Redesigning a minibinder against the pseudopilin GspG

The starting design was a 64-residue minibinder directed at GspG, the major pseudopilin of the type II secretion system in Gammaproteobacteria.

Target sequence: LASLVVPNLLGSKEKADRQKAISDIVALENALDMYRLDNGRYPTTEQGLEALIQQPANMADSRNYRTGGYIKRLPKDPWGNDYQYLSPGE

Starting design: QHIILFPQKEYEEAKELVEEIIEKGYDDEDEIKEAVEDAAEEIDEGEEIFINQLERLYYYLKNQ

Predicted structure:
Amino acid sequence: LASLVVPNLLGSKEKADRQKAISDIVALENALDMYRLDNGRYPTTEQGLEALIQQPANMADSRNYRTGGYIKRLPKDPWGNDYQYLSPGE
Amino acid sequence: QHIILFPQKEYEEAKELVEEIIEKGYDDEDEIKEAVEDAAEEIDEGEEIFINQLERLYYYLKNQ
């Protein structure tokens, strides 16, 4: 932190948006970790977060995929867009 | 390996900042970490979760 002190430049809406984003990322990471536990790897970047909702068409072994997926729905970011997901690969 | 997640709006800014850090060509991990921490503060008050995501993005983009 060039800043050893984080300035509070945000209003109450910006704080709420930040908290939503943090909460969403935690929920998505938890779902991705459960996906990896069942399927042996994270979804690829091309498969994307949609793999958490329905089984990807190009899975090598579909028998371990959880019925109903890993999250009830994909959250949108506070600005109405999908979250950017990048898988590092294996 | 580590997954990377950003809100889409923050990702565009994060990518620009990280690409600038890569272009500077730091050799020292402490310098890289300091630059990543500065970038995180520009985007989102330097929250630890975003510092971690930016560091992951740095290595992801550097290795492409």
């Amino acid at each position: 932190l060039a800043s050893l002190v984080v300035p509070n430049l945000l209003g109450s809406k910006e704080k709420a948006d930040r908290q939503k984003a943090i909460s969403d990322i935690v929920a998505l990471e938890n779902a991705l970790d459960m996906y990896r536990l069942d399927n042996g790897r994270y979804p690829t970047t091309e498969q994307g977060l949609e793999a958490l909702i329905q089984q990807p068409a190009n899975m090598a072994d579909s028998r371990n995929y959880r019925t109903g997926g890993y999250i009830k729905r994909l959250p949108k970011d506070p600005w109405g867009n999908d979250y950017q997901y990048l898988s590092p690969g294996e | 390996q580590h997954i990377i997640l950003f809100p889409q709006k923050e990702y565009e800014e994060a990518k620009e900042l990280v690409e600038e850090i890569i272009e500077k060509g730091y050799d020292d991990e402490d310098e890289i970490k300091e630059a990543v921490e500065d970038a995180a503060e520009e985007i989102d008050e330097g929250e630890e979760i975003f510092i971690n995501q930016l560091e992951r993005l740095y290595y992801y983009l550097k290795n492409q």

The binder laid a short strand alongside a strand of the target, with the backbones of its Ile4 and Phe6 hydrogen bonded to target Leu86 and Gln84. Between them, binder Leu5 reached into a hydrophobic patch formed by Ile25, Leu28, Leu49 and Tyr85. The binder's next loop lay against target Asp77 and Trp79, while its third helix met Ile22, Ile25 and Glu29 on a target helix. All structures and binding effects described here, however plausible, were computed rather than measured.

1. Changing binder Ile4 to Val and Tyr11 to Val was predicted to leave binding about the same. Val4 kept the backbone hydrogen bond and packing with target Leu86, while Val11 touched Gln84 but no longer reached Leu86. The smaller side chains appeared tolerable, but the starting design was retained.

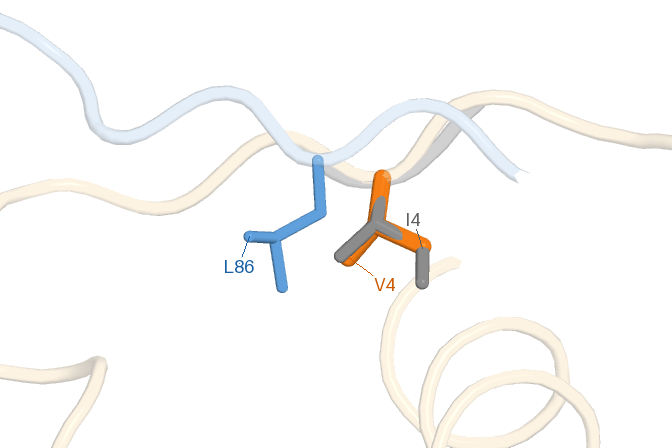
Binder Ile4 to Val beside target Leu86, with the old side chain gray, the new one orange and target residues blue. Throughout, dashed lines are the polar contacts of just the one model drawn; a bond that most other predictions lack is treated as absent in the text.

2. Replacing binder Pro7 with Ala and Tyr60 with Leu was expected to reduce affinity. Both new residues kept their partners: target Asp77, Trp79 and Tyr83 for Ala7, and Leu86 for Leu60. Elsewhere, binder Phe50 lost target Ile25. A floppier loop or a smaller packing surface could have been responsible, and the pair was dropped.

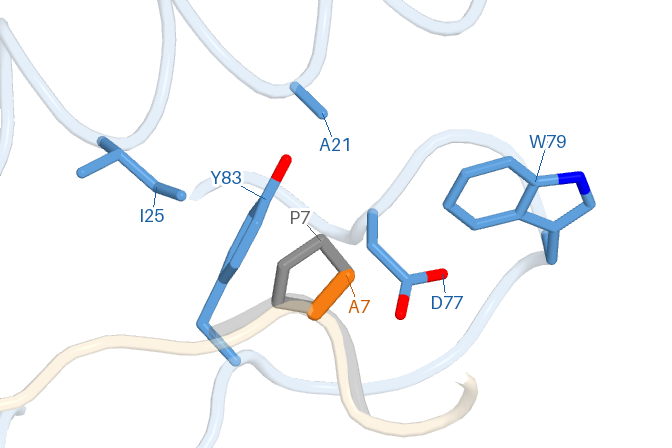
Binder Pro7 to Ala, with target Asp77, Trp79 and Tyr83.

3. Together, binder Phe6 to Asn, Glu37 to Leu and Glu47 to Arg were predicted to destabilize the complex greatly. No reliable binding arrangement emerged. Phe6 had belonged to the paired strand, Glu47 had grazed target Arg18 and Ile22, and Glu37 had made no lasting contact. Asparagine's poorer fit to strands or repulsion between arginines might have contributed.

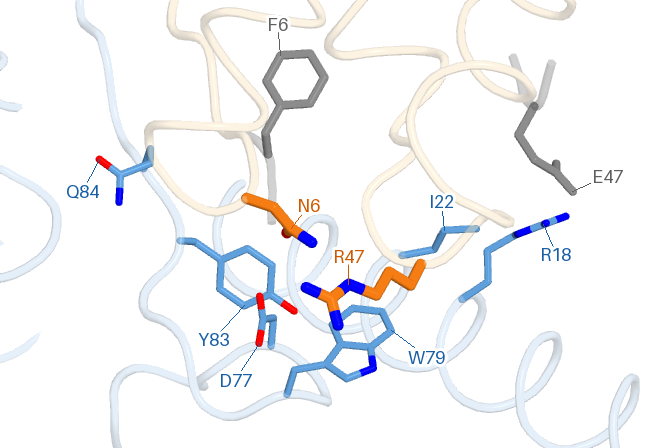
Binder Phe6 to Asn and Glu47 to Arg, with target Arg18, Ile22 and Gln84.

4. The variant with binder Gln8 to Thr, Glu41 to Tyr and Leu57 to Arg was expected to be a much weaker binder. It could not be placed on the target with confidence. Of the original residues, only Gln8 had been well engaged, with target Asp77 and Asn81, although a charge at position 57 might also have disturbed the binder's own packing.

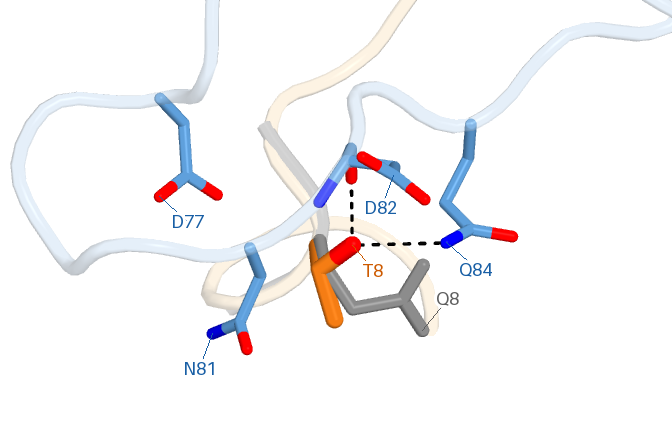
Binder Gln8 to Thr, with target Asp77 and Asn81.

5. On its own, binder Ile4 to Trp was computed to be strongly unfavorable. Isoleucine had paired with and packed against target Leu86, whereas tryptophan left the binder's position uncertain. Its large ring probably did not fit beside the paired strands.

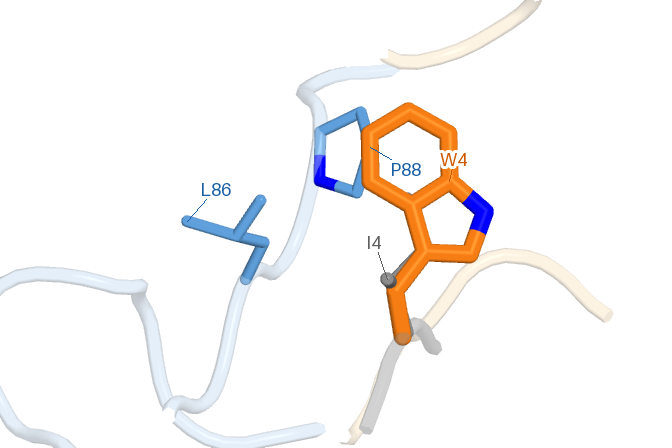
Binder Ile4 to Trp, with target Leu86 and Pro88.

6. Exchanging binder Leu5 for Glu and Ile49 for Tyr was predicted to diminish binding sharply. Again no dependable complex was obtained. Leu5 had occupied the hydrophobic patch, where burying a carboxylate would likely be costly, but the bulkier replacement for Ile49, against target Ile22 and Ile25, could have shared the blame. The starting design remained the best design so far.

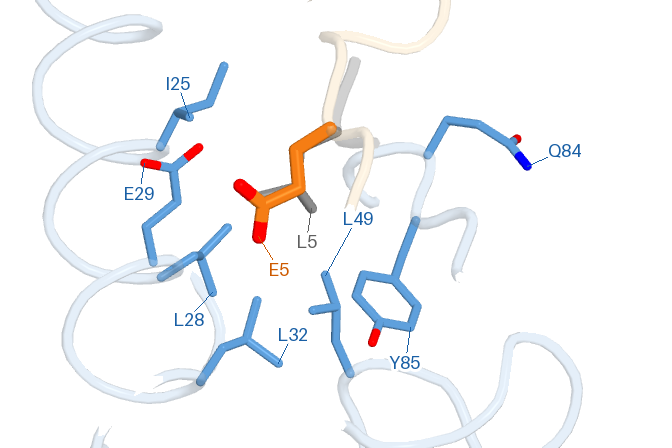
Binder Leu5 to Glu, with target Ile25, Leu28, Leu49 and Tyr85.

7. The single replacement of binder Gln8 with Lys was expected to enhance affinity. Lysine preserved the backbone hydrogen bond to target Asp77 and the packing on Asn81, and added a hydrogen bond to Gln84. Its longer reach, and perhaps its positive charge near an acidic loop, seemed to suit the site. This became the best design so far.

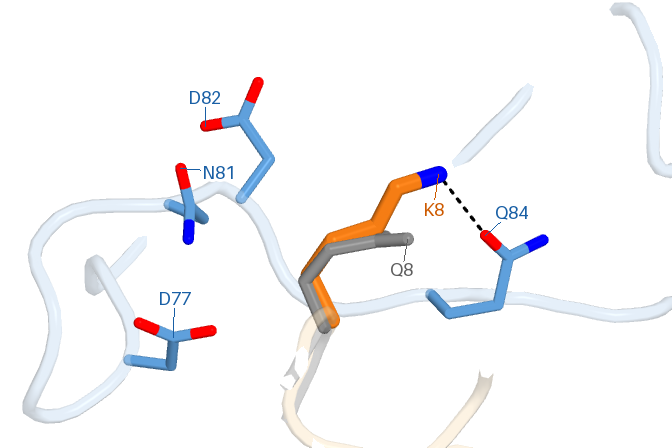
Binder Gln8 to Lys, with target Asp77, Asn81 and Gln84.

8. Changing binder Gln1 to Ser and Ile3 to Pro was predicted to boost binding substantially. Where glutamine had only brushed the target, Ser1 packed against Pro88 and formed a backbone hydrogen bond with Gly89. Pro3 kept target Leu32, Tyr42 and Tyr85 but gave up Glu29 and Pro88. Proline may have stiffened the terminus in a useful shape, though the two effects were not separated. Both replacements were carried forward.

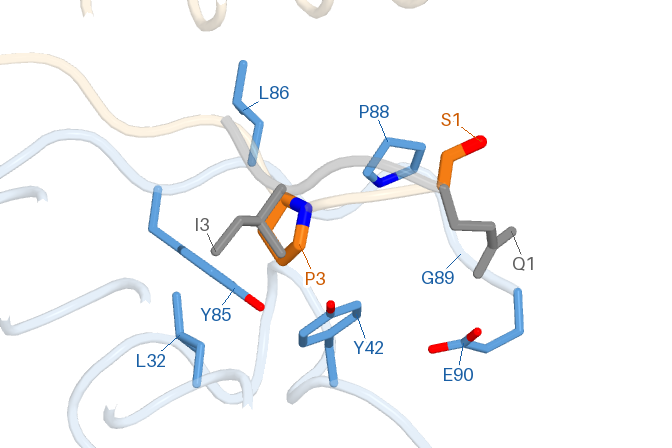
Binder Ile3 to Pro and Gln1 to Ser, with target Tyr42, Tyr85, Pro88 and Gly89.

9. Binder Ile4 to Val, now alone, was computed to be roughly neutral. Valine held target Leu86 as isoleucine had, while binder Leu5 gained target Glu29 and Leu32, and binder Pro7 lost Asp77. Isoleucine's extra methyl group seemed dispensable, and the best design so far was unchanged.

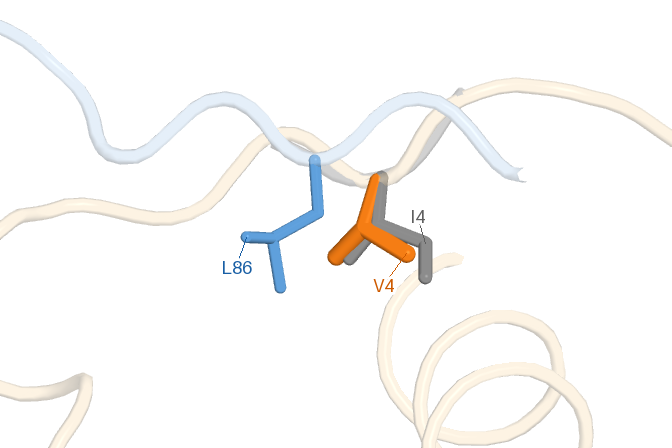
Binder Ile4 to Val, with target Leu86.

10. Combining binder Ile4 to Val, Lys9 to Gly and Arg56 to Lys was predicted to stabilize the complex. Val4 still paired with target Leu86, and Lys56 preserved the salt bridge to Glu29. Gly9 traded lysine's packing on target Trp79 for a backbone hydrogen bond to Asp77, and binder Glu10 took over the Trp79 contact. Since Val4 alone had changed little, the gain probably involved the other replacements, perhaps through a turn that glycine made easier. All three entered the best design so far.

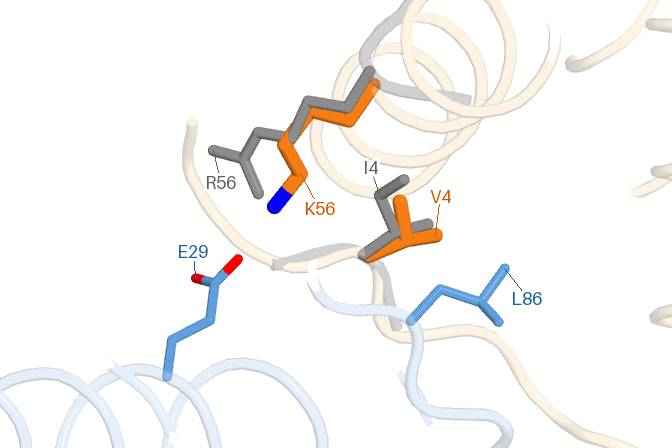
Binder Ile4 to Val and Arg56 to Lys, with target Leu86 and Glu29.

11. With binder Tyr11 changed to Arg, the variant was expected to be a far weaker binder. Arginine touched target Gln84 but lost Leu86, and binder Tyr60 lost target Ser87 and Pro88. Valine here had also missed Leu86 without an evident penalty, so arginine's charge or length was the likelier problem. Tyrosine stayed.

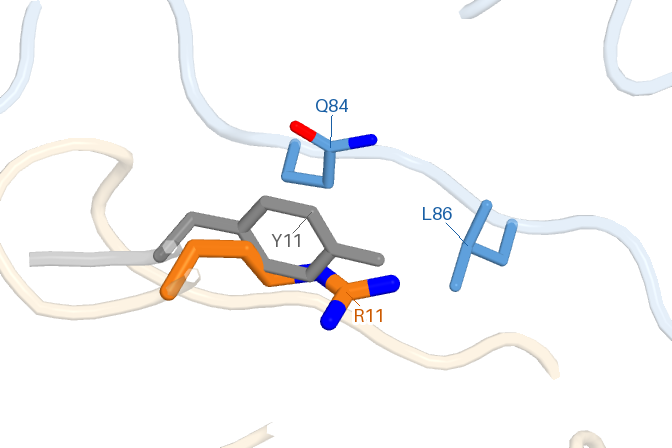
Binder Tyr11 to Arg, with target Gln84 and Leu86.

12. Binder His2 to Phe with Pro7 to Trp was expected to reduce affinity markedly. Phenylalanine could not make histidine's hydrogen bond to target Tyr42. Trp7 kept target Trp79 and Tyr83 and also reached Ala21, Ile25 and Asp77. The wider contact apparently did not offset the lost bond or possible crowding, and neither replacement was kept.

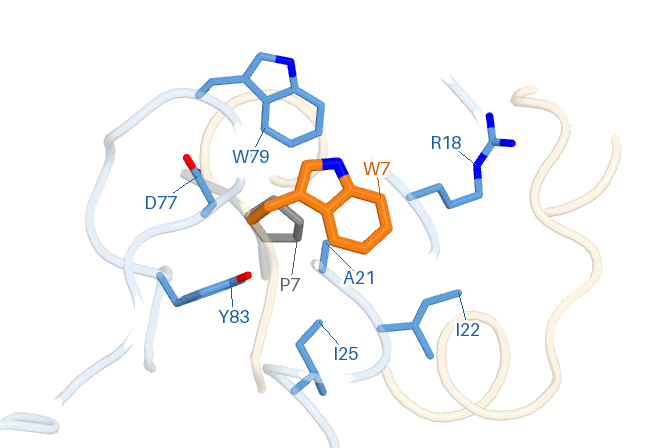
Binder Pro7 to Trp, with target Ala21, Ile25, Asp77, Trp79 and Tyr83.

13. Replacing binder Ile49 with Arg and Phe50 with Tyr was computed to be unfavorable. Arg49 still lay on target Ile22 and Ile25 and added a salt bridge to Glu29, while Tyr50 kept Ala21 and Ile25 but lost Ile22. Polar groups may have been a poor match for this greasy helix face, despite the new charge pair. The variant was set aside.

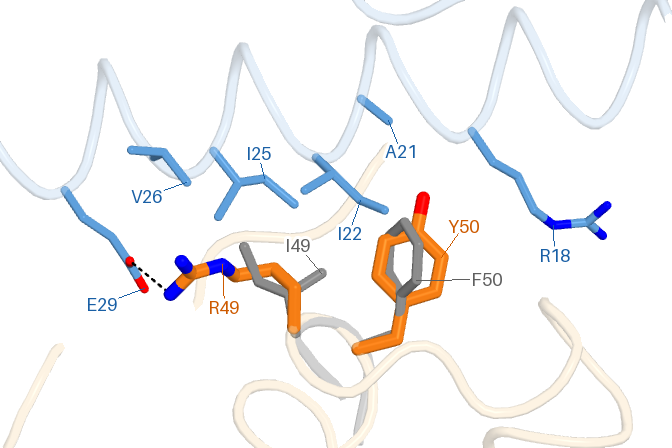
Binder Ile49 to Arg and Phe50 to Tyr, with target Ala21, Ile22, Ile25 and Glu29.

14. Little change in affinity was expected from binder Pro3 to Val and Tyr11 to Phe. Val3 kept target Tyr42 and Tyr85 and added Ser87, while Phe11 packed on Gln84 and Leu86 as tyrosine had. Neither proline's ring nor tyrosine's hydroxyl appeared essential, but the best design so far stood.

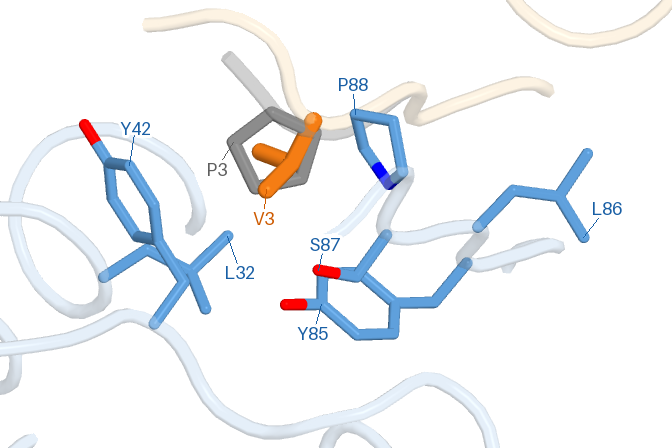
Binder Pro3 to Val, with target Tyr42, Tyr85 and Ser87.

15. Binder Val4 to Phe, Leu5 to Ile and Pro7 to Ser were together predicted to diminish binding severely. Phe4 kept target Leu86 and Ser7 still lay against Trp79 and Tyr83, but Ile5 exchanged Leu49 and Glu29 for Tyr83. Binder Gln53 also lost its hydrogen bond to target Glu29. The reshaped strand may have seated less well, and the variant was discarded.

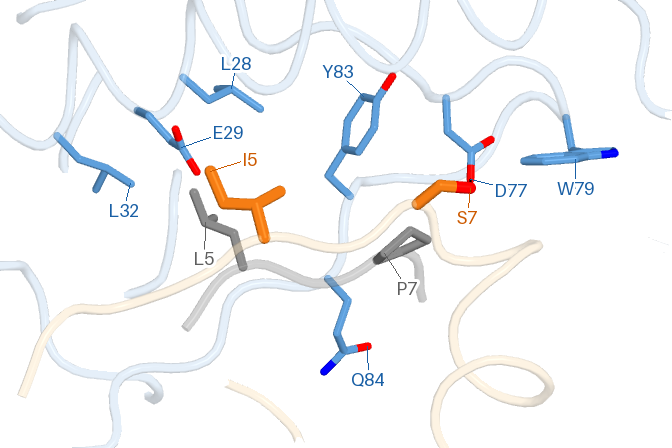
Binder Leu5 to Ile and Pro7 to Ser, with target Leu28, Glu29, Leu32, Trp79 and Tyr83.

16. Changing binder Phe6 to Leu, Glu10 to Leu and Leu57 to Asp was predicted to destabilize the complex considerably. Leu6 maintained the backbone bond to target Gln84, Leu10 moved from target Trp79 to Leu9, and Asp57 only skimmed Leu86, as leucine had. These contacts did not readily explain so large an effect, and the binder's own core may have suffered. None of the replacements was adopted.

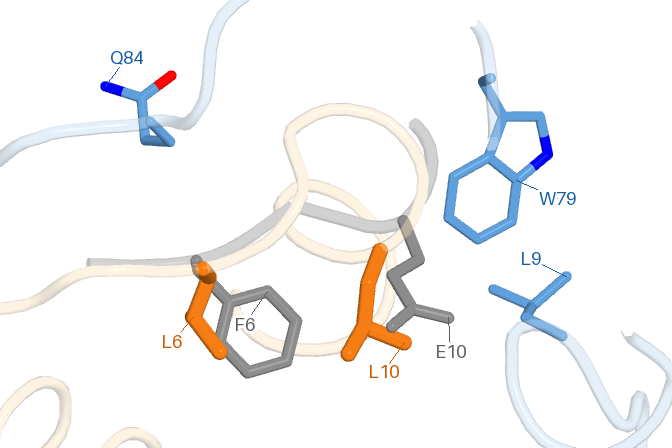
Binder Phe6 to Leu and Glu10 to Leu, with target Leu9, Trp79 and Gln84.

The best design overall was variant 10, which carried Gln1 to Ser, Ile3 to Pro, Ile4 to Val, Gln8 to Lys, Lys9 to Gly and Arg56 to Lys. Its interface was modelled with confidence, and it was expected to be a much stronger binder than the starting design.

Final design: SHPVLFPKGEYEEAKELVEEIIEKGYDDEDEIKEAVEDAAEEIDEGEEIFINQLEKLYYYLKNQ

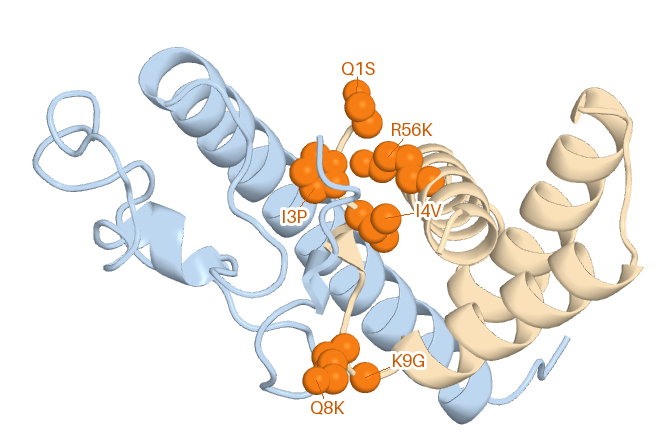
The final complex, with the target pale blue, the binder pale orange and side chains that differ from the start as orange spheres.

For this target, the predictions favored a binder strand paired with target Gln84 and Leu86, carrying a compact branched residue at position 4, leucine in the hydrophobic patch at 5 and phenylalanine at 6. Ahead of that strand, they favored Ser1 with Pro3 or Val3, and His2 bonded to target Tyr42. After it, they favored Pro7, Lys8 and Gly9 along the target's Asp77 loop, and an uncharged residue at 11. On the binder's third helix, the preferred pattern was hydrophobic Ile49 and Phe50 over target Ile22 and Ile25, Gln53 and a basic residue at 56 facing Glu29, and Tyr60 near Leu86.

The clearest things to avoid, each tested alone, were tryptophan at binder position 4 and arginine at 11. Charges at 5, 49 or 57 and replacements of Phe6 or Pro7 were also disfavored by the predictions, though only in combination with other changes.